# Shaping a minibinder against a FlgO domain

The target is a FlgO domain-containing protein from Chitinimonas. Its binding site is a face of β-strands bordered by loops and a little helix, with hydrophobic side chains scattered among charged ones.

Target sequence: MRHLLLVSAVLLCLCGCAQLRQAQQPPQPLAPELQTPLLRAPVDWGQLAKEAAARIVTRAAQVKDLTSRPIYVSEPSLPTPFARALRQYLQSRLTEQGLTVAQKRADGTLILDAEVQSIKMDAGLQVVVTTAIGNGSRFLFRSTDAYLVNQADVRLYDESLLPPPPAPPAPPTQTKRMNVTGVQ

The starting binder, with 63 residues and three helices: SEFERLVREFLRTEDPEEDLPLYRRMRRELRRAERAGDAEIARYYRNMLRIMRHLFPEEDLDD

The predicted pose of the binder on its target:
């Protein structure tokens, strides 16, 4: 009549099942670089920008400066069709999230750099998207992501197809001359 | 390639203390690619460095 001992043994067997909770560690997913997301069509650019803006808003909740100041979204250094569209989508998504988007750089604005580069990698053509906020003296956060792109869409992403940038202005040909006898 | 390795490092970290040494490493690799005449690799480094330089104050970029 000692069913209490049998019940205790069953409870110990259930505790043995608790050891399987250590084996419930999920199988390790494939490495993130093996699961690089694919931009299938330009409609995916809006979703990319939505996710990027959401990360900015999340970080703004942790850094008071981001919610109190207007944000200027920089023009991309490499203005592919994708990079130009991304800027416009980011401006819209930030506005939807309640942030103020400035039309010009000014004193007191934060600068959001949204930069894009295409790279030929082993897995194919990828775009690297960097978003960073700063004011030239301190950067507040950075996020960088990579996306596979369809090779058929290379004209939208490949900056080597852009016209060459204009040559920088030549430095003044006037050298600072000390041998003008030191007399101006 | 070394460029791909350095880009993957940049994707993996968001730490400013690691970004500056990575920028300096990429700048050295750009010079190496330019001396070797590897125009495609040099363009990749040049573009990445242009993007990354906005992450740092100007004084940190002087060497």

Every structure and binding outcome here comes from computation, and none from measurement. Target residues are marked as such; all others belong to the binder.

## Around target Arg142 and the neighboring strands

Compared with the starting design, does p.Asp19Glu improve binding? No, predicted binding declines sharply. Asp19, in helix 2, forms a salt bridge with target Arg142, whereas the mutant cannot be placed reliably on the target. Glutamate keeps the charge but adds a methylene, which suggests that reach matters here.

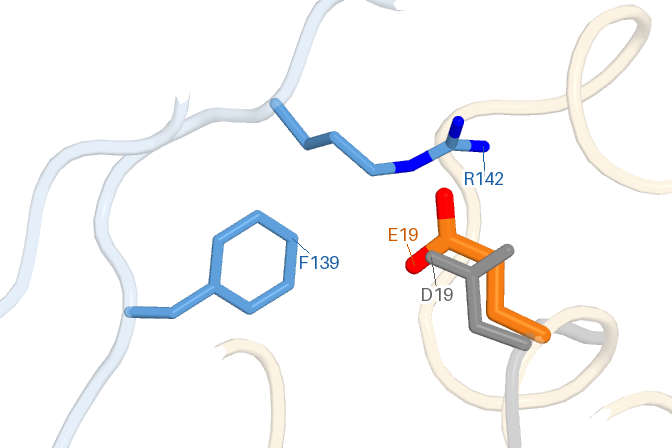
The p.Asp19Glu candidate is laid onto the earlier pose, with the old side chain gray, the new one orange, and target Phe139 and Arg142 blue. Dashes in these pictures mark polar contacts in a single prediction; some don't hold up in repeat predictions, and the text doesn't count them.

What would you expect from p.Asp15Ala? Expect much weaker binding. Asp15 sits in a loop and has no lasting contact with the target, so the contacts do not explain why this candidate's placement becomes uncertain. Perhaps the aspartate stabilizes the start of helix 2.

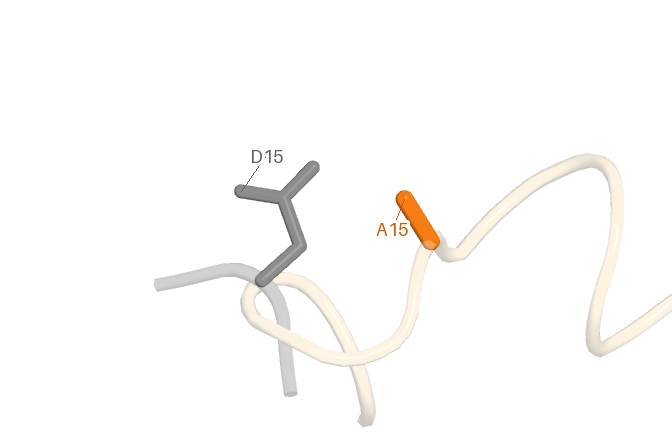
The p.Asp15Ala candidate is laid onto the earlier pose, with no target residue near enough to draw.

True or false: p.Phe3Val/p.Arg50Lys/p.Ile51Leu favors binding? False; it is predicted to disfavor binding strongly. Phe3 in helix 1 rests on target Ile119, while in helix 3 Arg50 meets target Ser77 and Ile51 meets target Glu115 and Thr130. The candidate yields no dependable complex. Each mutation keeps the broad chemistry but changes shape, and we cannot tell which does the damage.

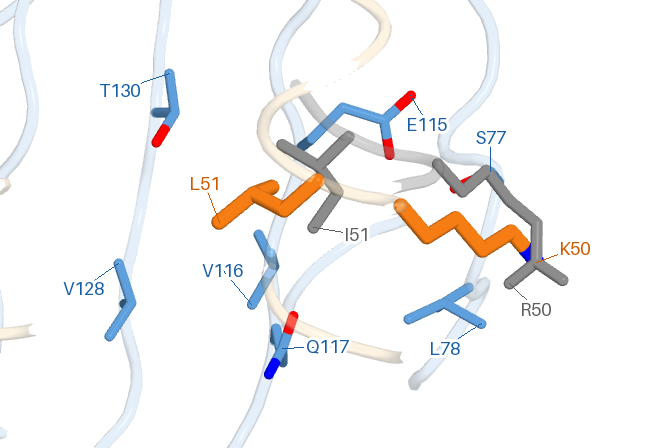
Mutations p.Arg50Lys/p.Ile51Leu appear with target Ser77, Glu115, Gln117 and Thr130.

Does p.Leu55Glu enhance binding? No, it greatly reduces modelled binding. Leu55, at the end of helix 3, lies against target Arg142. A glutamate might seem a natural partner for arginine, yet no convincing arrangement emerges. With target Ala132 and Phe139 close by, the spot probably suits a hydrocarbon better than a charge that must shed water.

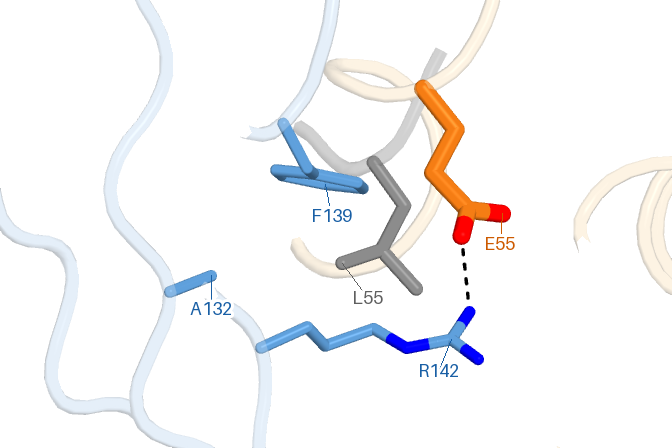
Mutation p.Leu55Glu is shown among target Ala132, Phe139 and Arg142.

Against the running best, still the starting design, does p.Phe10Tyr improve binding? Yes, predicted binding improves. Phe10, in helix 1, leans on target Arg142 and Thr144, and its backbone hydrogen-bonds to that arginine. Tyrosine keeps all this and adds a hydrogen bond to target Thr130, while Glu14 gains contact with target Ser143. The likely benefit is a hydroxyl that finds a polar partner without sacrificing the ring's packing. This candidate becomes the running best.

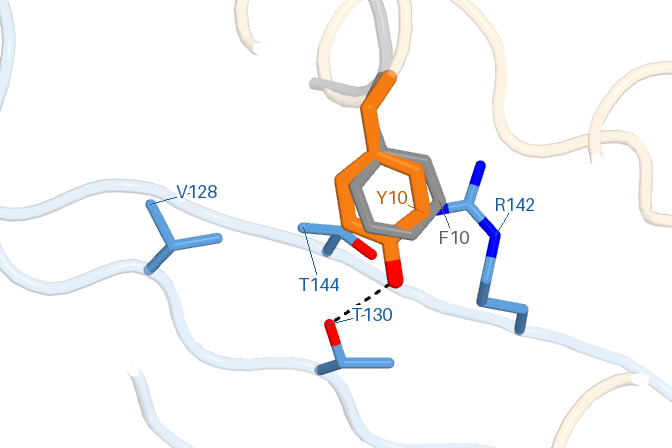
Mutation p.Phe10Tyr faces target Val128, Thr130, Arg142 and Thr144.

## The stretch around target Ile119 and the binder's first loop

What should we expect from p.Glu14Gly/p.Arg43Phe/p.Met48Arg? Expect far weaker binding. Beforehand, Glu14 in the loop touches target Arg142 and Ser143 and hydrogen-bonds to the backbone of target Thr144. In helix 3, Arg43 grazes target Glu159 and Ser160, and Met48 holds target Gln117 through packing and a backbone hydrogen bond. Afterward, no placement is trustworthy. Glycine removes a negative charge near target Asp145 but may loosen the loop, and arginine may fit poorly in methionine's place; the effects cannot be separated.

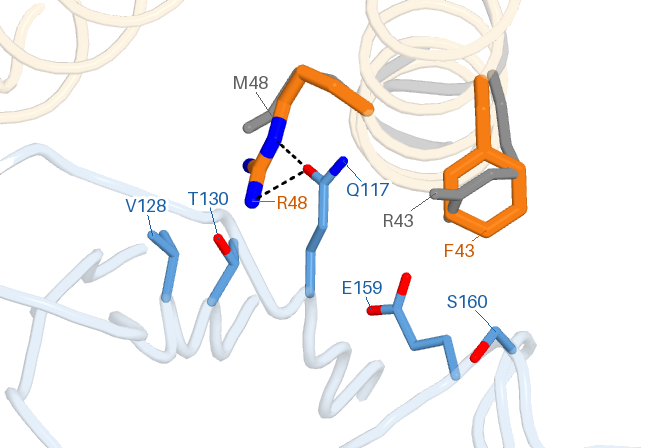
Mutations p.Arg43Phe/p.Met48Arg appear with target Gln117, Val128, Thr130, Glu159 and Ser160.

True or false: p.Phe3Gln/p.Glu4Ser/p.Leu11Ile, all in helix 1, favors binding? False; computed binding is weaker. Phe3 and Glu4 sit against target Ile119 and Met121 respectively, which their replacements only brush. Ile11 keeps leucine's contacts with target Thr144, Asp145 and Ala146 but loses target Leu30. Elsewhere Glu14 loses packing, and Tyr44 gives up its bond to target Lys120 while gaining contact with target Gln117. Thinner packing along the helix is a plausible cause, though no mutation is isolated.

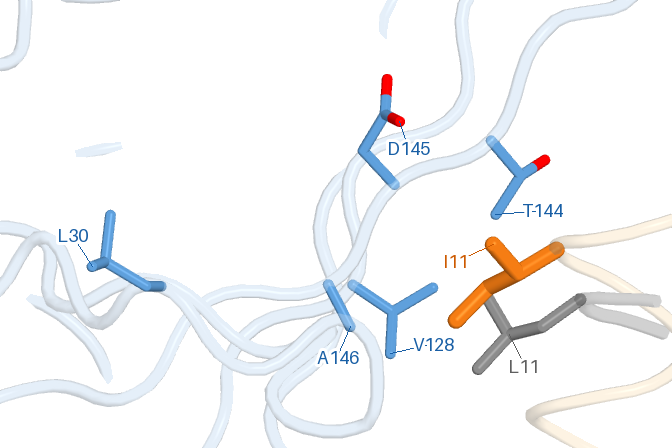
Mutation p.Leu11Ile is drawn with target Leu30, Thr144, Asp145 and Ala146.

Does p.Glu4Gln/p.Glu14Asp/p.Tyr44Arg enhance binding? No, predicted binding falls steeply. In the running best, Glu4 touches target Met121 and Glu14 reaches the backbone of target Thr144. Tyr44, in helix 3, covers target Ile119 and hydrogen-bonds to the backbone of target Lys120. The candidate has no well-defined bound position. Swapping that ring for a charge could be costly, but so could shortening residue 14.

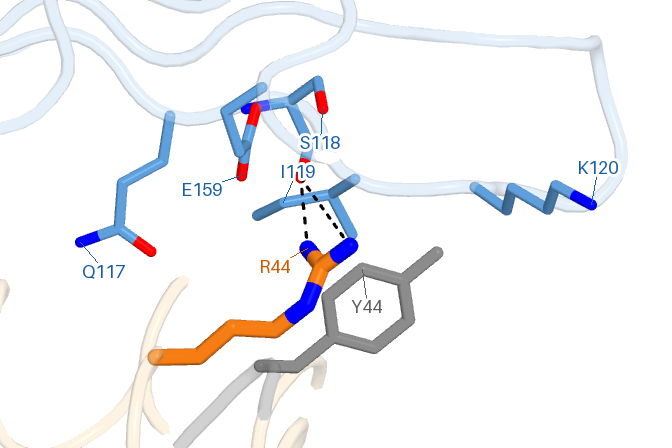
Mutation p.Tyr44Arg appears beside target Gln117, Ile119, Lys120 and Glu159.

Compared with the running best, does p.Thr13Ser improve binding? No, predicted binding is on a par. This loop residue hydrogen-bonds to target Arg142 through its backbone, which either amino acid can do. Serine adds another hydrogen bond to that arginine, but Glu14 loses its packing against target Arg142 and Ser143. Gain and loss may cancel, and Thr13 stays.

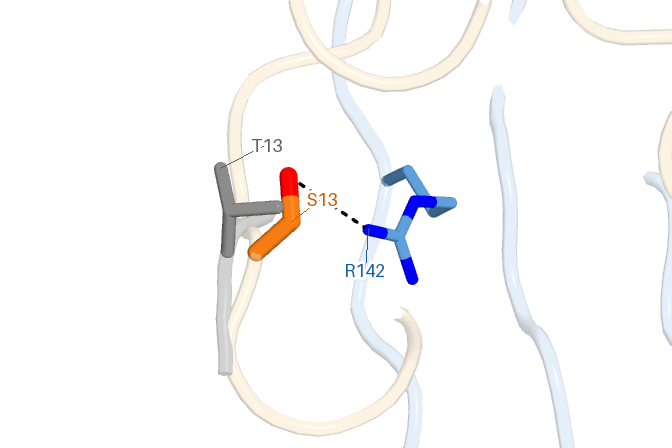
Mutation p.Thr13Ser is shown next to target Arg142.

What would you expect from p.Tyr44Leu alone? Expect weaker binding. Leucine preserves the backbone hydrogen bond to target Gln117 but loses both the contact with target Ile119 and the bond to target Lys120. A new contact between Ile51 and target Val116 apparently does not compensate. This position seems to benefit from tyrosine's long, flat side chain and polar tip, so Tyr44 stays.

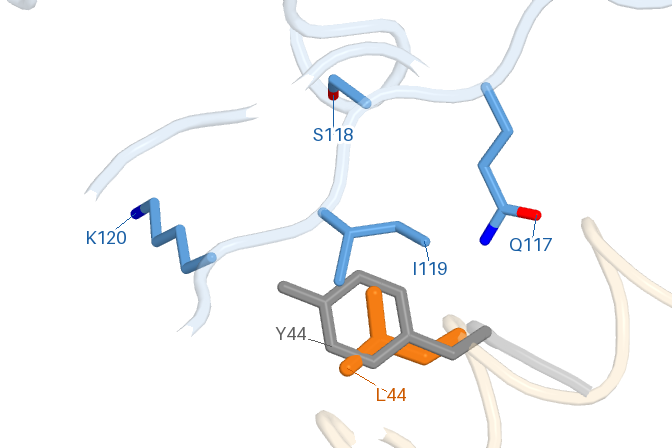
Mutation p.Tyr44Leu lies alongside target Gln117, Ser118, Ile119 and Lys120.

## Helix 3 and target Asp113 and Glu115

True or false: p.Glu40Thr/p.Ile51Val/p.His54Lys favors binding? True, according to the prediction. His54 touches and hydrogen-bonds to target Asp113, whereas Lys54 forms salt bridges with both target Asp113 and Glu115. Val51 stays against target Glu115 and trades target Gln117 for target Thr130. Residue 40 makes no persistent contact in either form.

The gain comes despite losses elsewhere, including the bond from Tyr10 to target Thr130. A flexible positive side chain between two carboxylates is an attractive explanation, although this candidate alone cannot assign the credit. All three mutations carry forward.

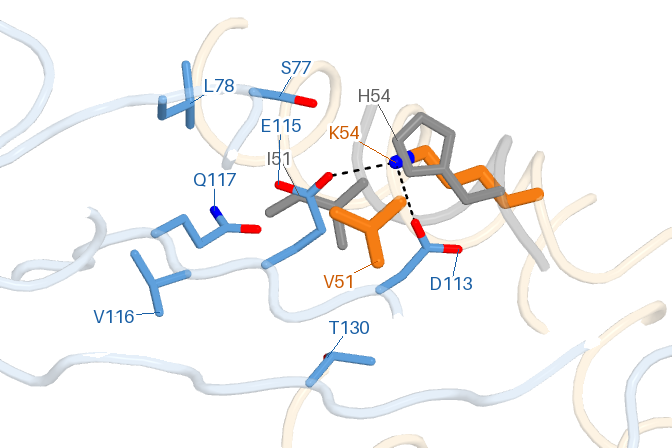
Mutations p.Ile51Val/p.His54Lys appear with target Asp113, Glu115, Gln117 and Thr130.

Does p.Lys54Leu enhance binding? No, it reduces computed binding severely. Leucine cannot make lysine's salt bridges to target Asp113 and Glu115, and the binder no longer settles into a clear position. This single mutation supports the idea that the acidic pair needs a polar, preferably positive, partner.

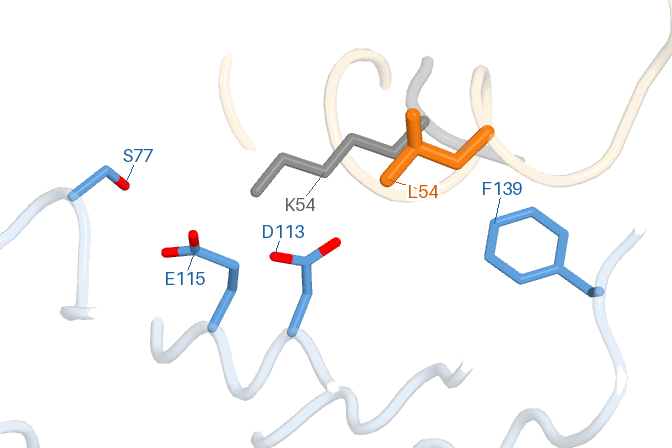
Mutation p.Lys54Leu is drawn near target Ser77, Asp113, Glu115 and Phe139.

Does an aromatic ring, as in p.Lys54Phe, improve on the running best? No, predicted binding declines greatly. The binder shifts, and Phe54 lies against target Asp113, Glu115 and Ala132 without the salt bridges. Covering carboxylates with a nonpolar ring probably costs them water and offers little back. Lys54 stays.

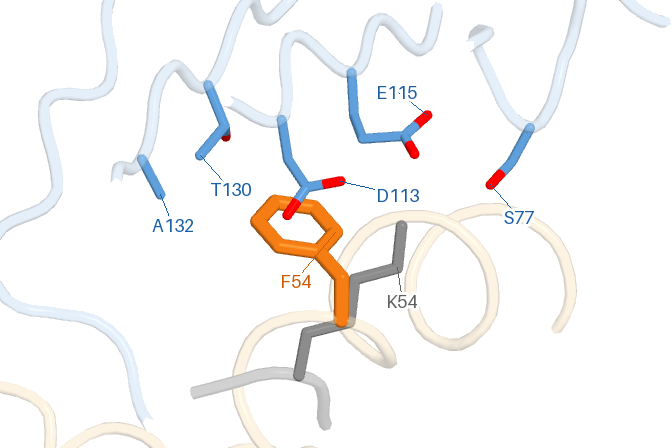
Mutation p.Lys54Phe appears with target Asp113, Glu115, Thr130 and Ala132.

## The strand from target Phe139 to Ala146

What would you expect from p.Phe56His? Expect stronger binding. In the loop after helix 3, Phe56 has no stable contact with the target, but His56 meets target Phe139. Tyr10 regains its bond to target Thr130 and touches target Val128, and Thr13 settles against target Arg142. Meanwhile Leu55 leaves that arginine, and Tyr44 loses its backbone bond to target Gln117. The smaller, more polar ring may let the binder seat a little differently. This candidate becomes the running best.

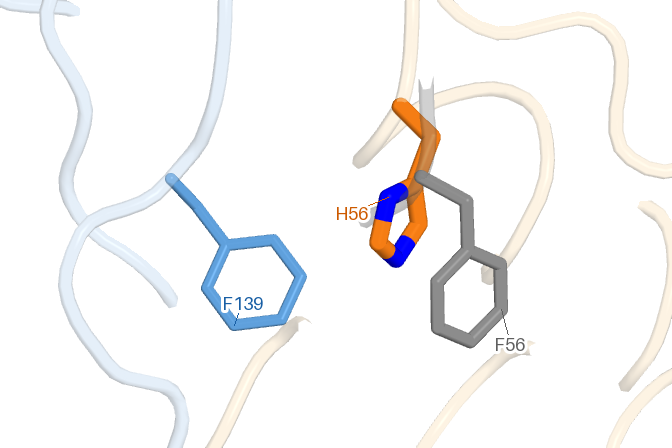
Mutation p.Phe56His is shown beside target Phe139.

True or false: p.Leu11Phe favors binding? False; modelled binding is far weaker. Leu11 fits against target Thr144, Asp145 and Ala146, and with phenylalanine no credible complex is predicted. The rigid ring may be too bulky for the space between helix 1 and the strand. Leu11 stays.

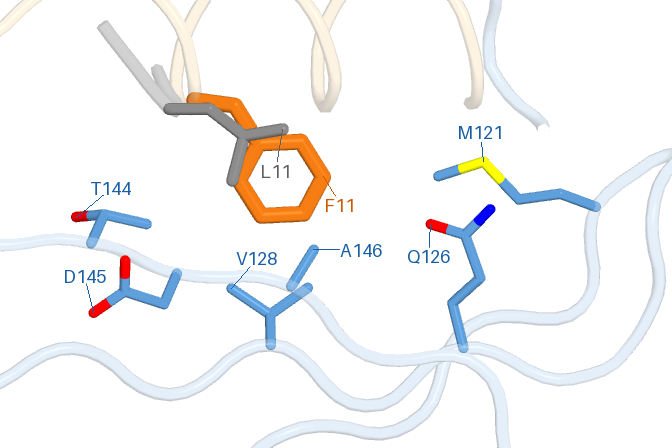
Mutation p.Leu11Phe appears with target Val128, Thr144, Asp145 and Ala146.

## The whole interface

The overall best design carries p.Phe10Tyr/p.Glu40Thr/p.Ile51Val/p.His54Lys/p.Phe56His. It is predicted to bind far better than the starting design, with a confidently modelled interface.

Its sequence: SEFERLVREYLRTEDPEEDLPLYRRMRRELRRAERAGDATIARYYRNMLRVMRKLHPEEDLDD

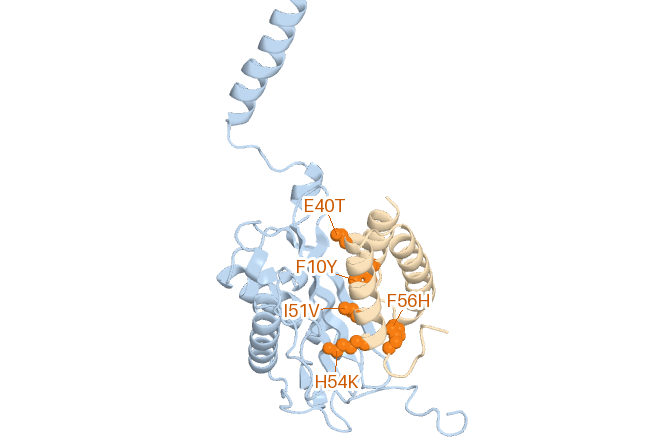
The final complex shows the target in pale blue and the binder in pale orange, with side chains that differ from the start as orange spheres.

So what does this target want from a binder? The predictions favor paired charges: lysine at 54 facing target Asp113 and Glu115, and a short aspartate at 19 facing target Arg142. They favor tyrosines at 10 and 44, which both pack and hydrogen-bond, leucines at 11 and 55 against the strands, and histidine at 56 beside target Phe139. Position 13 accepts threonine or serine. Phe3, Met48 and Val51 add packing, though these positions change only in combination with others.

The predictions argue against leucine or phenylalanine at 54, a negative charge at 55, a longer acid at 19, a large ring at 11 and losing the tyrosine at 44. They also favor keeping Asp15, a reminder that a residue can matter without holding the target itself.